# Designing a minibinder against Blastocystis MPT-synthase sulfurylase

The binder covers a mostly helical surface of MPT-synthase sulfurylase (ISS) from Blastocystis, where aliphatic and aromatic side chains lie among charged groups and adjoining loops.

Target sequence: MPTTISEELLQKMRQYATSFTKDLPPENVIHCEELWKLMSESEEYILLVDTRSDEEINVSRITGAISYSEYLERLDNENFPFVKTICYSTIGGRSCNVVKELIKKGVNAYSLEGGLIEWCNSEHGDLVDSKGNPTHLVHVFNPDYRPLFNSSYVCVY

Starting 65-residue minibinder: QKSFNFTEEQLIKLFDLFAKFKEEYPEYFEDGEISIFELLSALDNPDFEDFNDEIKDFRKSILNN

The two are predicted to dock like this:
């Protein structure tokens, strides 16, 4: 069995993640269970945006995510036809700031609480590489963040 | 990139410091998360005097890693 993040470490990570999203309206924050239901059980159109750097997303991403640079090109032209724009980053800091700006532009935007750390520790937290193939690789942003990810992941930095 | 080889206790303290620092100085987080280096550099800025002792203690703890 892979080892999981300790409860105390998870609680402190969550306190930090919440410090970003507490400045958003609560209706603009989404959690991993809700995202999974949208991806697996809903026919609702969503746009999933990885707000990390291209280097980070090129290691792995949540299935179906587009890069932030690709999203910015599309945003400049028009709103997408998708109803919900769901943004994530490693812990939710970058994505929360992106969502704040998108809300000002009238976009139906959400930040994924706790980002990839919560996703990778969730029951269905699968990742894919740039070709769409399943992978256990994850860019951890900082090599000291390895303990935040369960032991089934191979951490890149 | 180099690792500080944090113990679990040190990583818990790091997130505690990040959260406290963000609460008091949210303007430094306008681009998202800050680096460990940016947190540690607060010792050199008198505007952050409320955190100096905690950051000094944290810096000492990681130097022994």

Binder helix 1 lies along target L9, K12, Y16 and F20. The binder's N-terminal loop meets target P143 and D144, while the loop between helices 1 and 2 reaches target R94 and N97. Below, residues not marked as the target's belong to the binder. All structures are modeled, so every effect on binding is a prediction rather than a measurement.

## Trial 1: E8→Q, L11→F, G32→M

In helix 1, E8 hydrogen-bonds to target S6, and L11 rests against target L9, P147 and L148. Loop residue G32 only grazes the target. With these substitutions, predicted binding is essentially unchanged, and the starting design remains the current lead.

The binder shifts, with Q8 reaching target T4, I5 and L9, F11 adding target Y145, and M32 finding no lasting partner. Losses elsewhere, including N5's bond to target D144, may offset the gains.

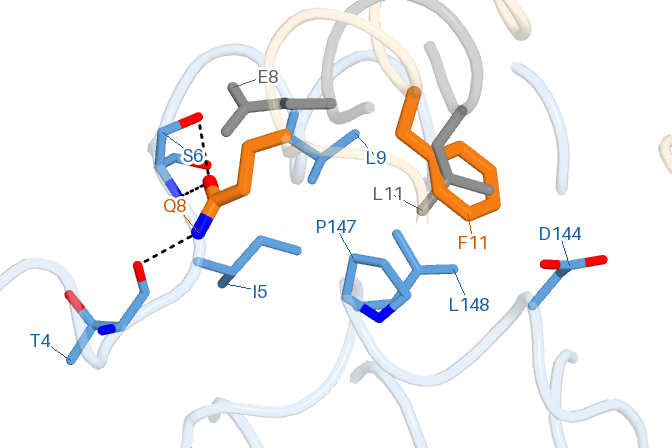
L11→F and E8→Q near target S6, L9, P147 and L148, with old side chains gray, new ones orange and target residues blue. In every panel, a dashed line is a polar contact in that particular model; the description keeps to bonds found in a majority of the models.

## Trial 2: E30→D

Loop residue E30 bonds to target N97 through its backbone. Shortening the side chain is predicted to be tolerated, without displacing the current lead. D30 keeps the bond, which presumably depends little on side-chain length.

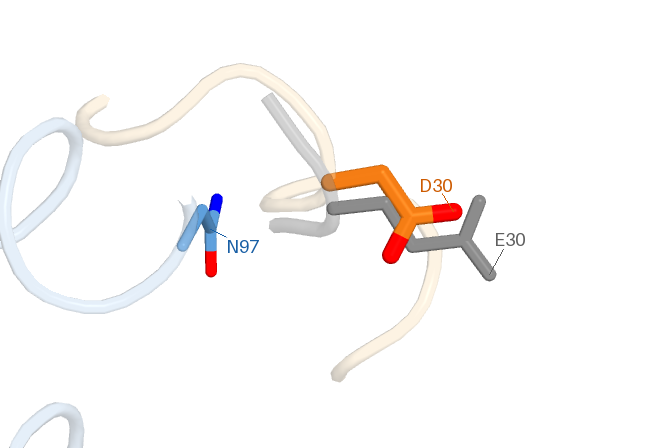
E30→D beside target N97.

## Trial 3: F15→L, F18→E, K22→E

Along helix 1, F15 spans target L9, K12, M13, Y16, I91, Y145 and L148, and F18 leans on target Y16. K22 contacts target S19 and F20 and pairs with target D23. The combination is computed to be unfavorable.

L15 covers less surface, while E18 adds a hydrogen bond to target Y145. E22 pairs with target K22 but sits near the acidic target D23. Repulsion may contribute, although no substitution is isolated here.

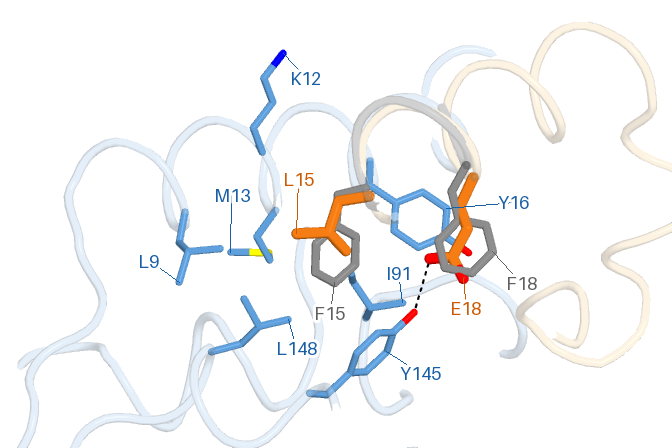
F15→L and F18→E among target K12, M13, Y16, Y145 and L148.

## Trial 4: K22→E, I36→M

K22 forms a salt bridge with target D23, while I36, in helix 2, skims target N142 and D144. Predicted binding is reduced.

In a shifted pose, E22 bridges to target K22, and M36 meets target Y16 and Y145, but A19 and F29 leave target Y16. Both designs carrying E22 fare poorly, suggesting that lysine suits this site better.

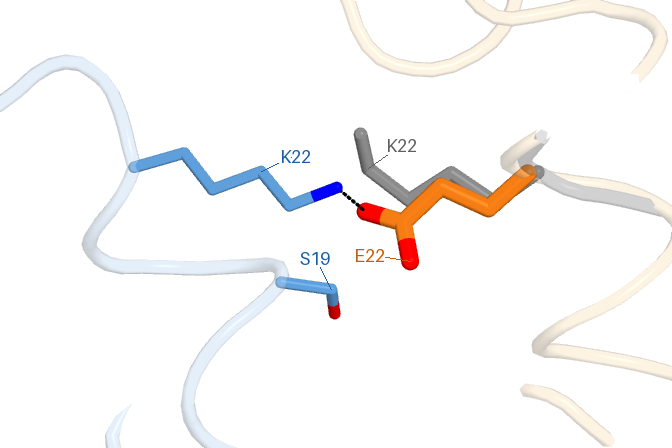
K22→E near target S19 and K22, with the old binder overlaid on the new pose.

## Trial 5: I12→E, E30→N, D31→A

I12, in helix 1, nestles against target E8, L9 and K12. In the loop, E30 bonds to target N97, and D31 brushes target R94 and N97. Together the substitutions are predicted to be severely damaging.

The binder cannot be placed reliably. Putting a carboxylate against target L9 and near target E8 is a plausible cause, but the loop changes may also matter.

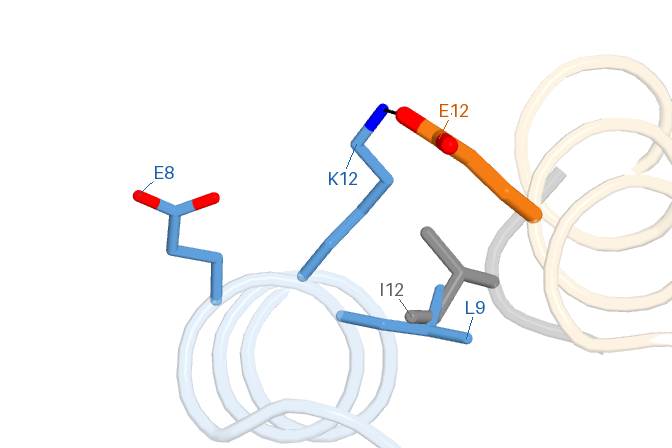
I12→E beside target E8, L9 and K12.

## Trial 6: L11→F, I12→L, L14→F

In helix 1, L11 and I12 both touch target L9, whereas L14 has no persistent target contact. This set is computed to be strongly unfavorable.

No dependable pose emerges. F11 is tolerated in trial 1, so suspicion falls on the other substitutions or on their combined bulk.

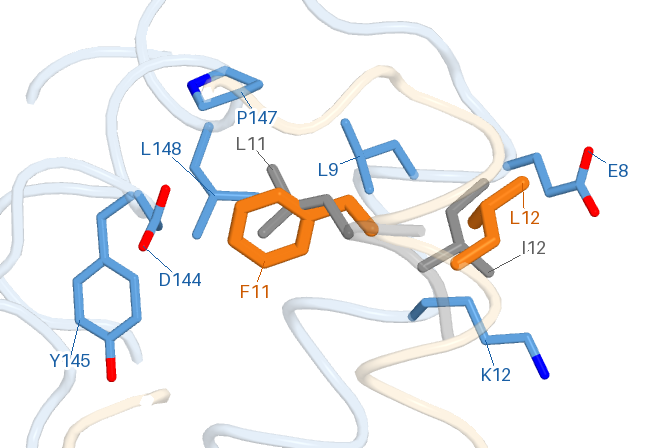
L11→F and I12→L near target L9, K12, Y145 and L148.

## Trial 7: F15→L

F15 spreads from helix 1 across the patch around target M13, I91 and Y145. With this substitution alone, predicted binding is improved, and the variant becomes the current lead.

L15 touches only target K12 and M13, so the contacts do not explain the gain. The result does suggest that trial 3's setback comes from its glutamates.

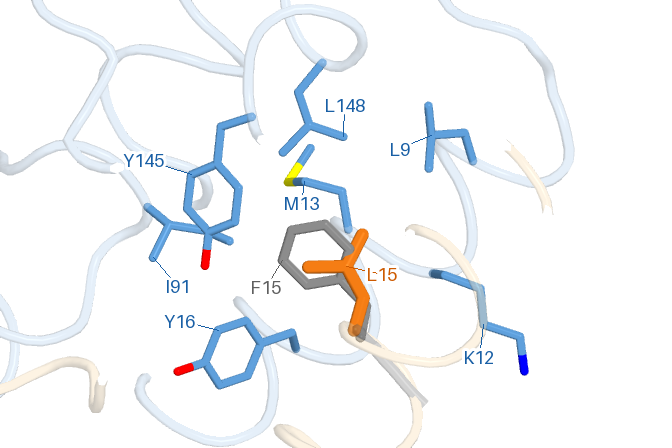
F15→L among target K12, M13, I91, Y145 and L148.

## Trial 8: F4→K, F6→H, E23→S

In the N-terminal loop, F4 and F6 lie against target D144; E23, in helix 1, pairs with target K22. Predicted binding is sharply reduced.

None of the replacements holds a contact, and S3 and N5 lose their bonds to target D144. The loop may need hydrophobic side chains to stay seated, though the lost salt bridge could contribute.

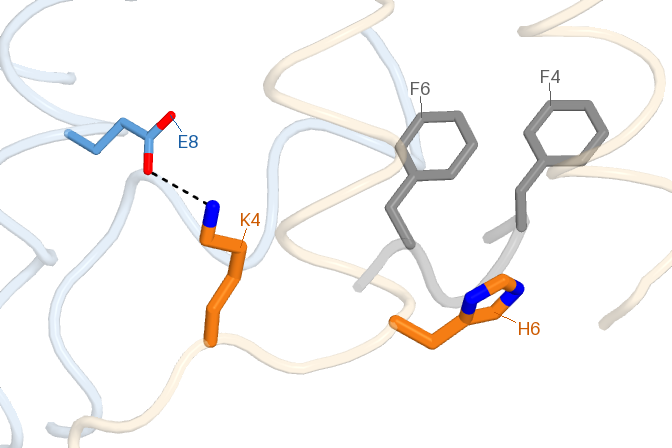
F4→K and F6→H with target E8, the old binder superimposed on the new pose.

## Trial 9: F4→Y, F6→L

Both loop phenylalanines touch target D144, and F4 also bonds to it through the backbone. The pair of substitutions is predicted to be advantageous and joins L15 in the current lead.

Y4 retains that bond, L6 adds another, and I36 settles against the same aspartate. Backbone NH groups are good partners for a carboxylate, so a better-seated loop may explain the gain.

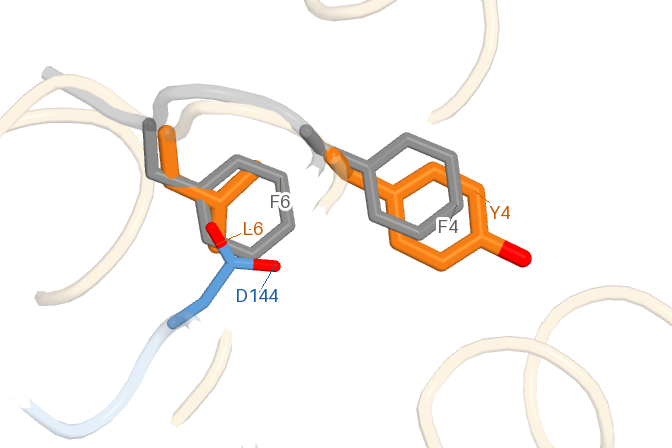
F6→L and F4→Y around target D144.

## Trial 10: I36→F

I36 now presses on target D144 from helix 2. Phenylalanine here is computed to be unfavorable. F36 merely grazes target N142, and L6 loses its bond to target D144, suggesting that the ring fits poorly beside the loop.

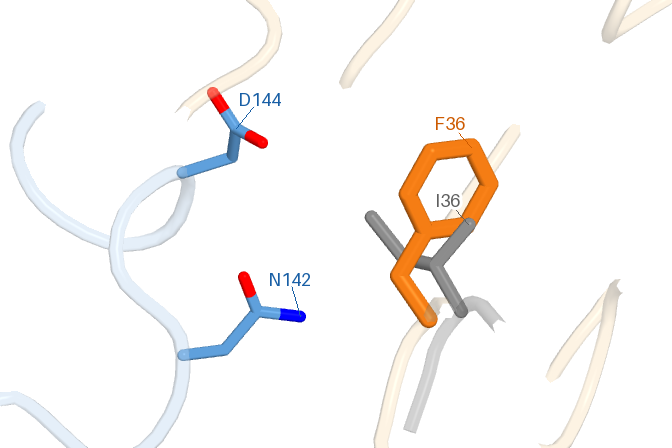
I36→F near target N142 and D144.

## Trial 11: N64→S

N64, in the C-terminal tail, has no stable target contact. Predicted binding is about the same, and the current lead stands. S64 is equally unengaged, which probably explains the result.

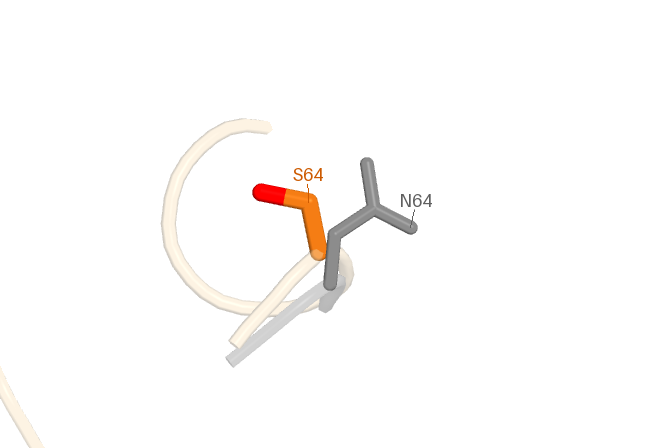
N64→S, with no target residue close enough to draw.

## Trial 12: Y4→R, K22→H, I36→R

Loop residue Y4 and helix 2's I36 contact target D144, while helix 1's K22 pairs with target D23. These substitutions are predicted to be damaging.

R36 forms a salt bridge with target D144, but Q1, S3 and R4 lose contacts. H22 bonds to target S19 yet lacks lysine's salt bridge. The new charge pair apparently cannot repay these losses.

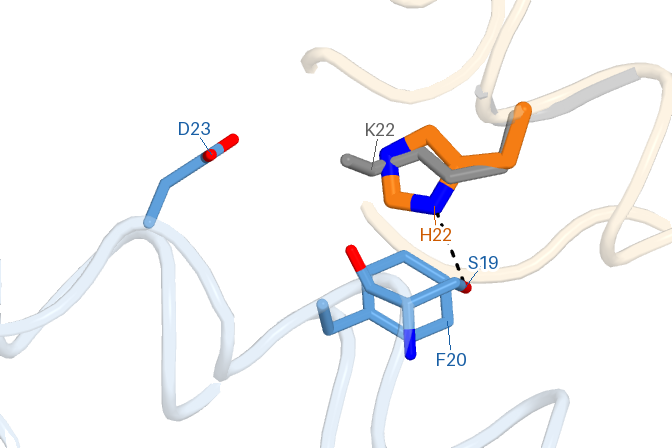
K22→H beside target S19, F20 and D23.

## Trial 13: F18→Y, F29→M, I36→R

F18 in helix 1 and F29 in the loop share target Y16; F29 also meets target F20 and N97, and I36 touches target D144. Predicted binding is greatly reduced.

Y18 and R36 both bond to target D144, while S3 lets go of it, and M29 makes only glancing contact. Lost aromatic packing and competition for the aspartate are both plausible causes.

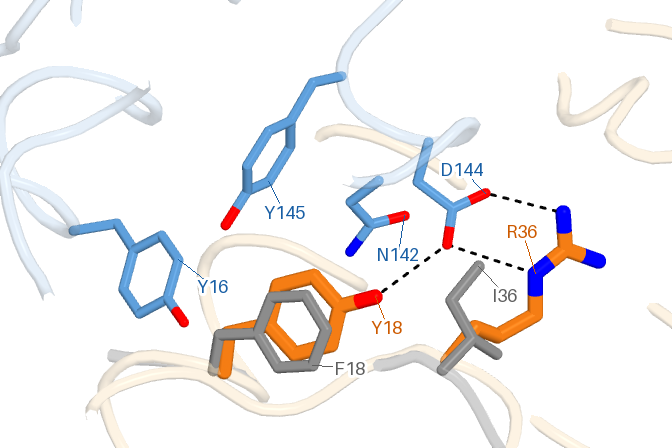
F18→Y and I36→R near target Y16, N142, D144 and Y145.

## Trial 14: L6→W

Loop residue L6 lies against target D144 and gives it a backbone hydrogen bond. Tryptophan is computed to be highly unfavorable.

W6 still bonds to that aspartate, but the backbone bonds from positions 4, 5 and 6 disappear. The bulky indole probably distorts a loop that accommodates leucine or phenylalanine.

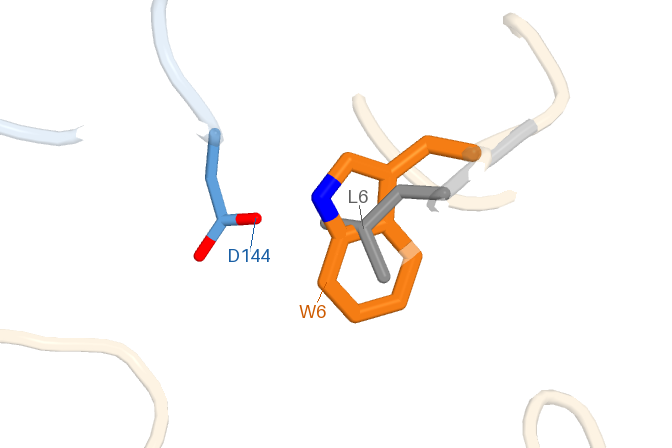
L6→W beside target D144.

## Trial 15: S35→T, L39→F, L43→A

Loop residue S35 and helix 2 residues L39 and L43 make no sustained target contact. The combination is computed to be favorable, and all three substitutions enter the current lead.

T35 meets target F141, E33 gains bonds to the backbone of target G93 and R94, and L15 reaches target L148. Threonine's extra methyl group may suit the aromatic ring, though F39 and A43, still outside the interface, could help indirectly.

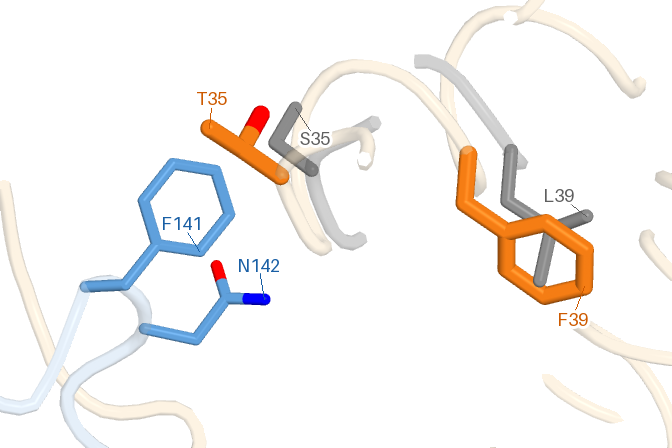
S35→T and L39→F with target F141 and N142.

## Trial 16: L11→E

L11 extends from helix 1 into a patch formed by target L9, Y145, P147 and L148. Glutamate is predicted to be very damaging. The models give no trustworthy pose, probably because burying a charge is costly at a site that accepts leucine or phenylalanine.

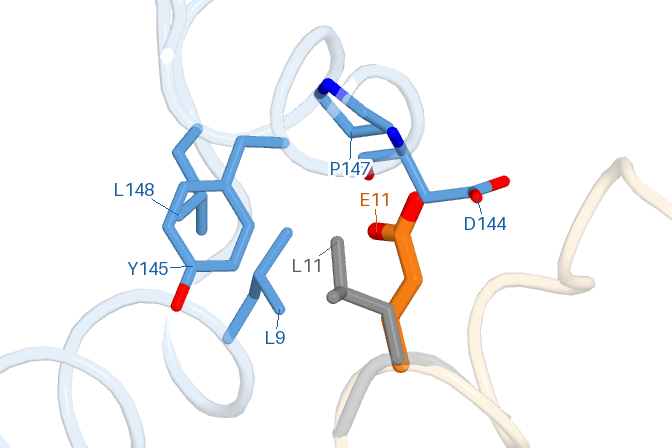
L11→E overlaid on the earlier pose, near target L9, Y145, P147 and L148.

## Trial 17: I34→P

Loop residue I34 makes a backbone hydrogen bond to target N142. Proline is predicted to be tolerated, but is not carried forward.

P34 keeps the bond, presumably through its carbonyl. New contacts from L15 and E33 to target Y16 may balance those lost with target G93, R94 and L148.

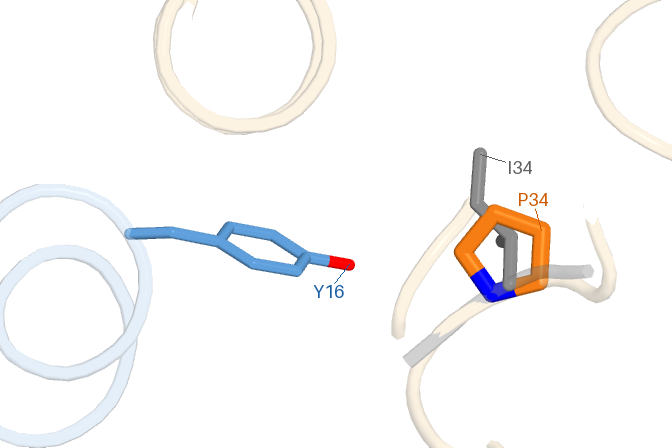
I34→P near target Y16.

## The final design

The best design comes from trial 15 and carries F4→Y, F6→L, F15→L, S35→T, L39→F and L43→A. Its predicted binding is greatly improved over the start, and its interface is modeled with confidence.

Final sequence: QKSYNLTEEQLIKLLDLFAKFKEEYPEYFEDGEITIFEFLSAADNPDFEDFNDEIKDFRKSILNN

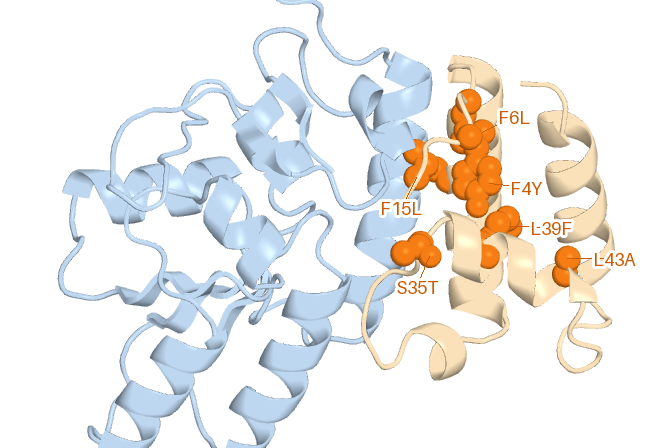
The final complex, with the target pale blue, the binder pale orange and side chains that differ from the start as orange spheres.

## What this target wants from a binder

The predictions favor an N-terminal loop that holds target D144 through S3 and the backbone of positions 4 to 6, with tyrosine at 4, leucine at 6 and isoleucine at 36 alongside. Along helix 1, they favor hydrophobic side chains at 11, 12 and 15, with leucine preferred to phenylalanine at 15.

The best model also keeps aromatic F18 and F29 against target Y16, and T35 against target F141. Complementary charges complete the interface: binder D16, K22, E23 and E33 pair with target K12, D23, K22 and R94, respectively.

Single substitutions argue against glutamate at 11, tryptophan at 6 and phenylalanine at 36. Combined trials caution, less conclusively, against glutamate at 12 or 22, basic residues at 4 or 36, and methionine at 29. In these predictions, a new side-chain bond to target D144 does not pay when the loop loses its own hold there.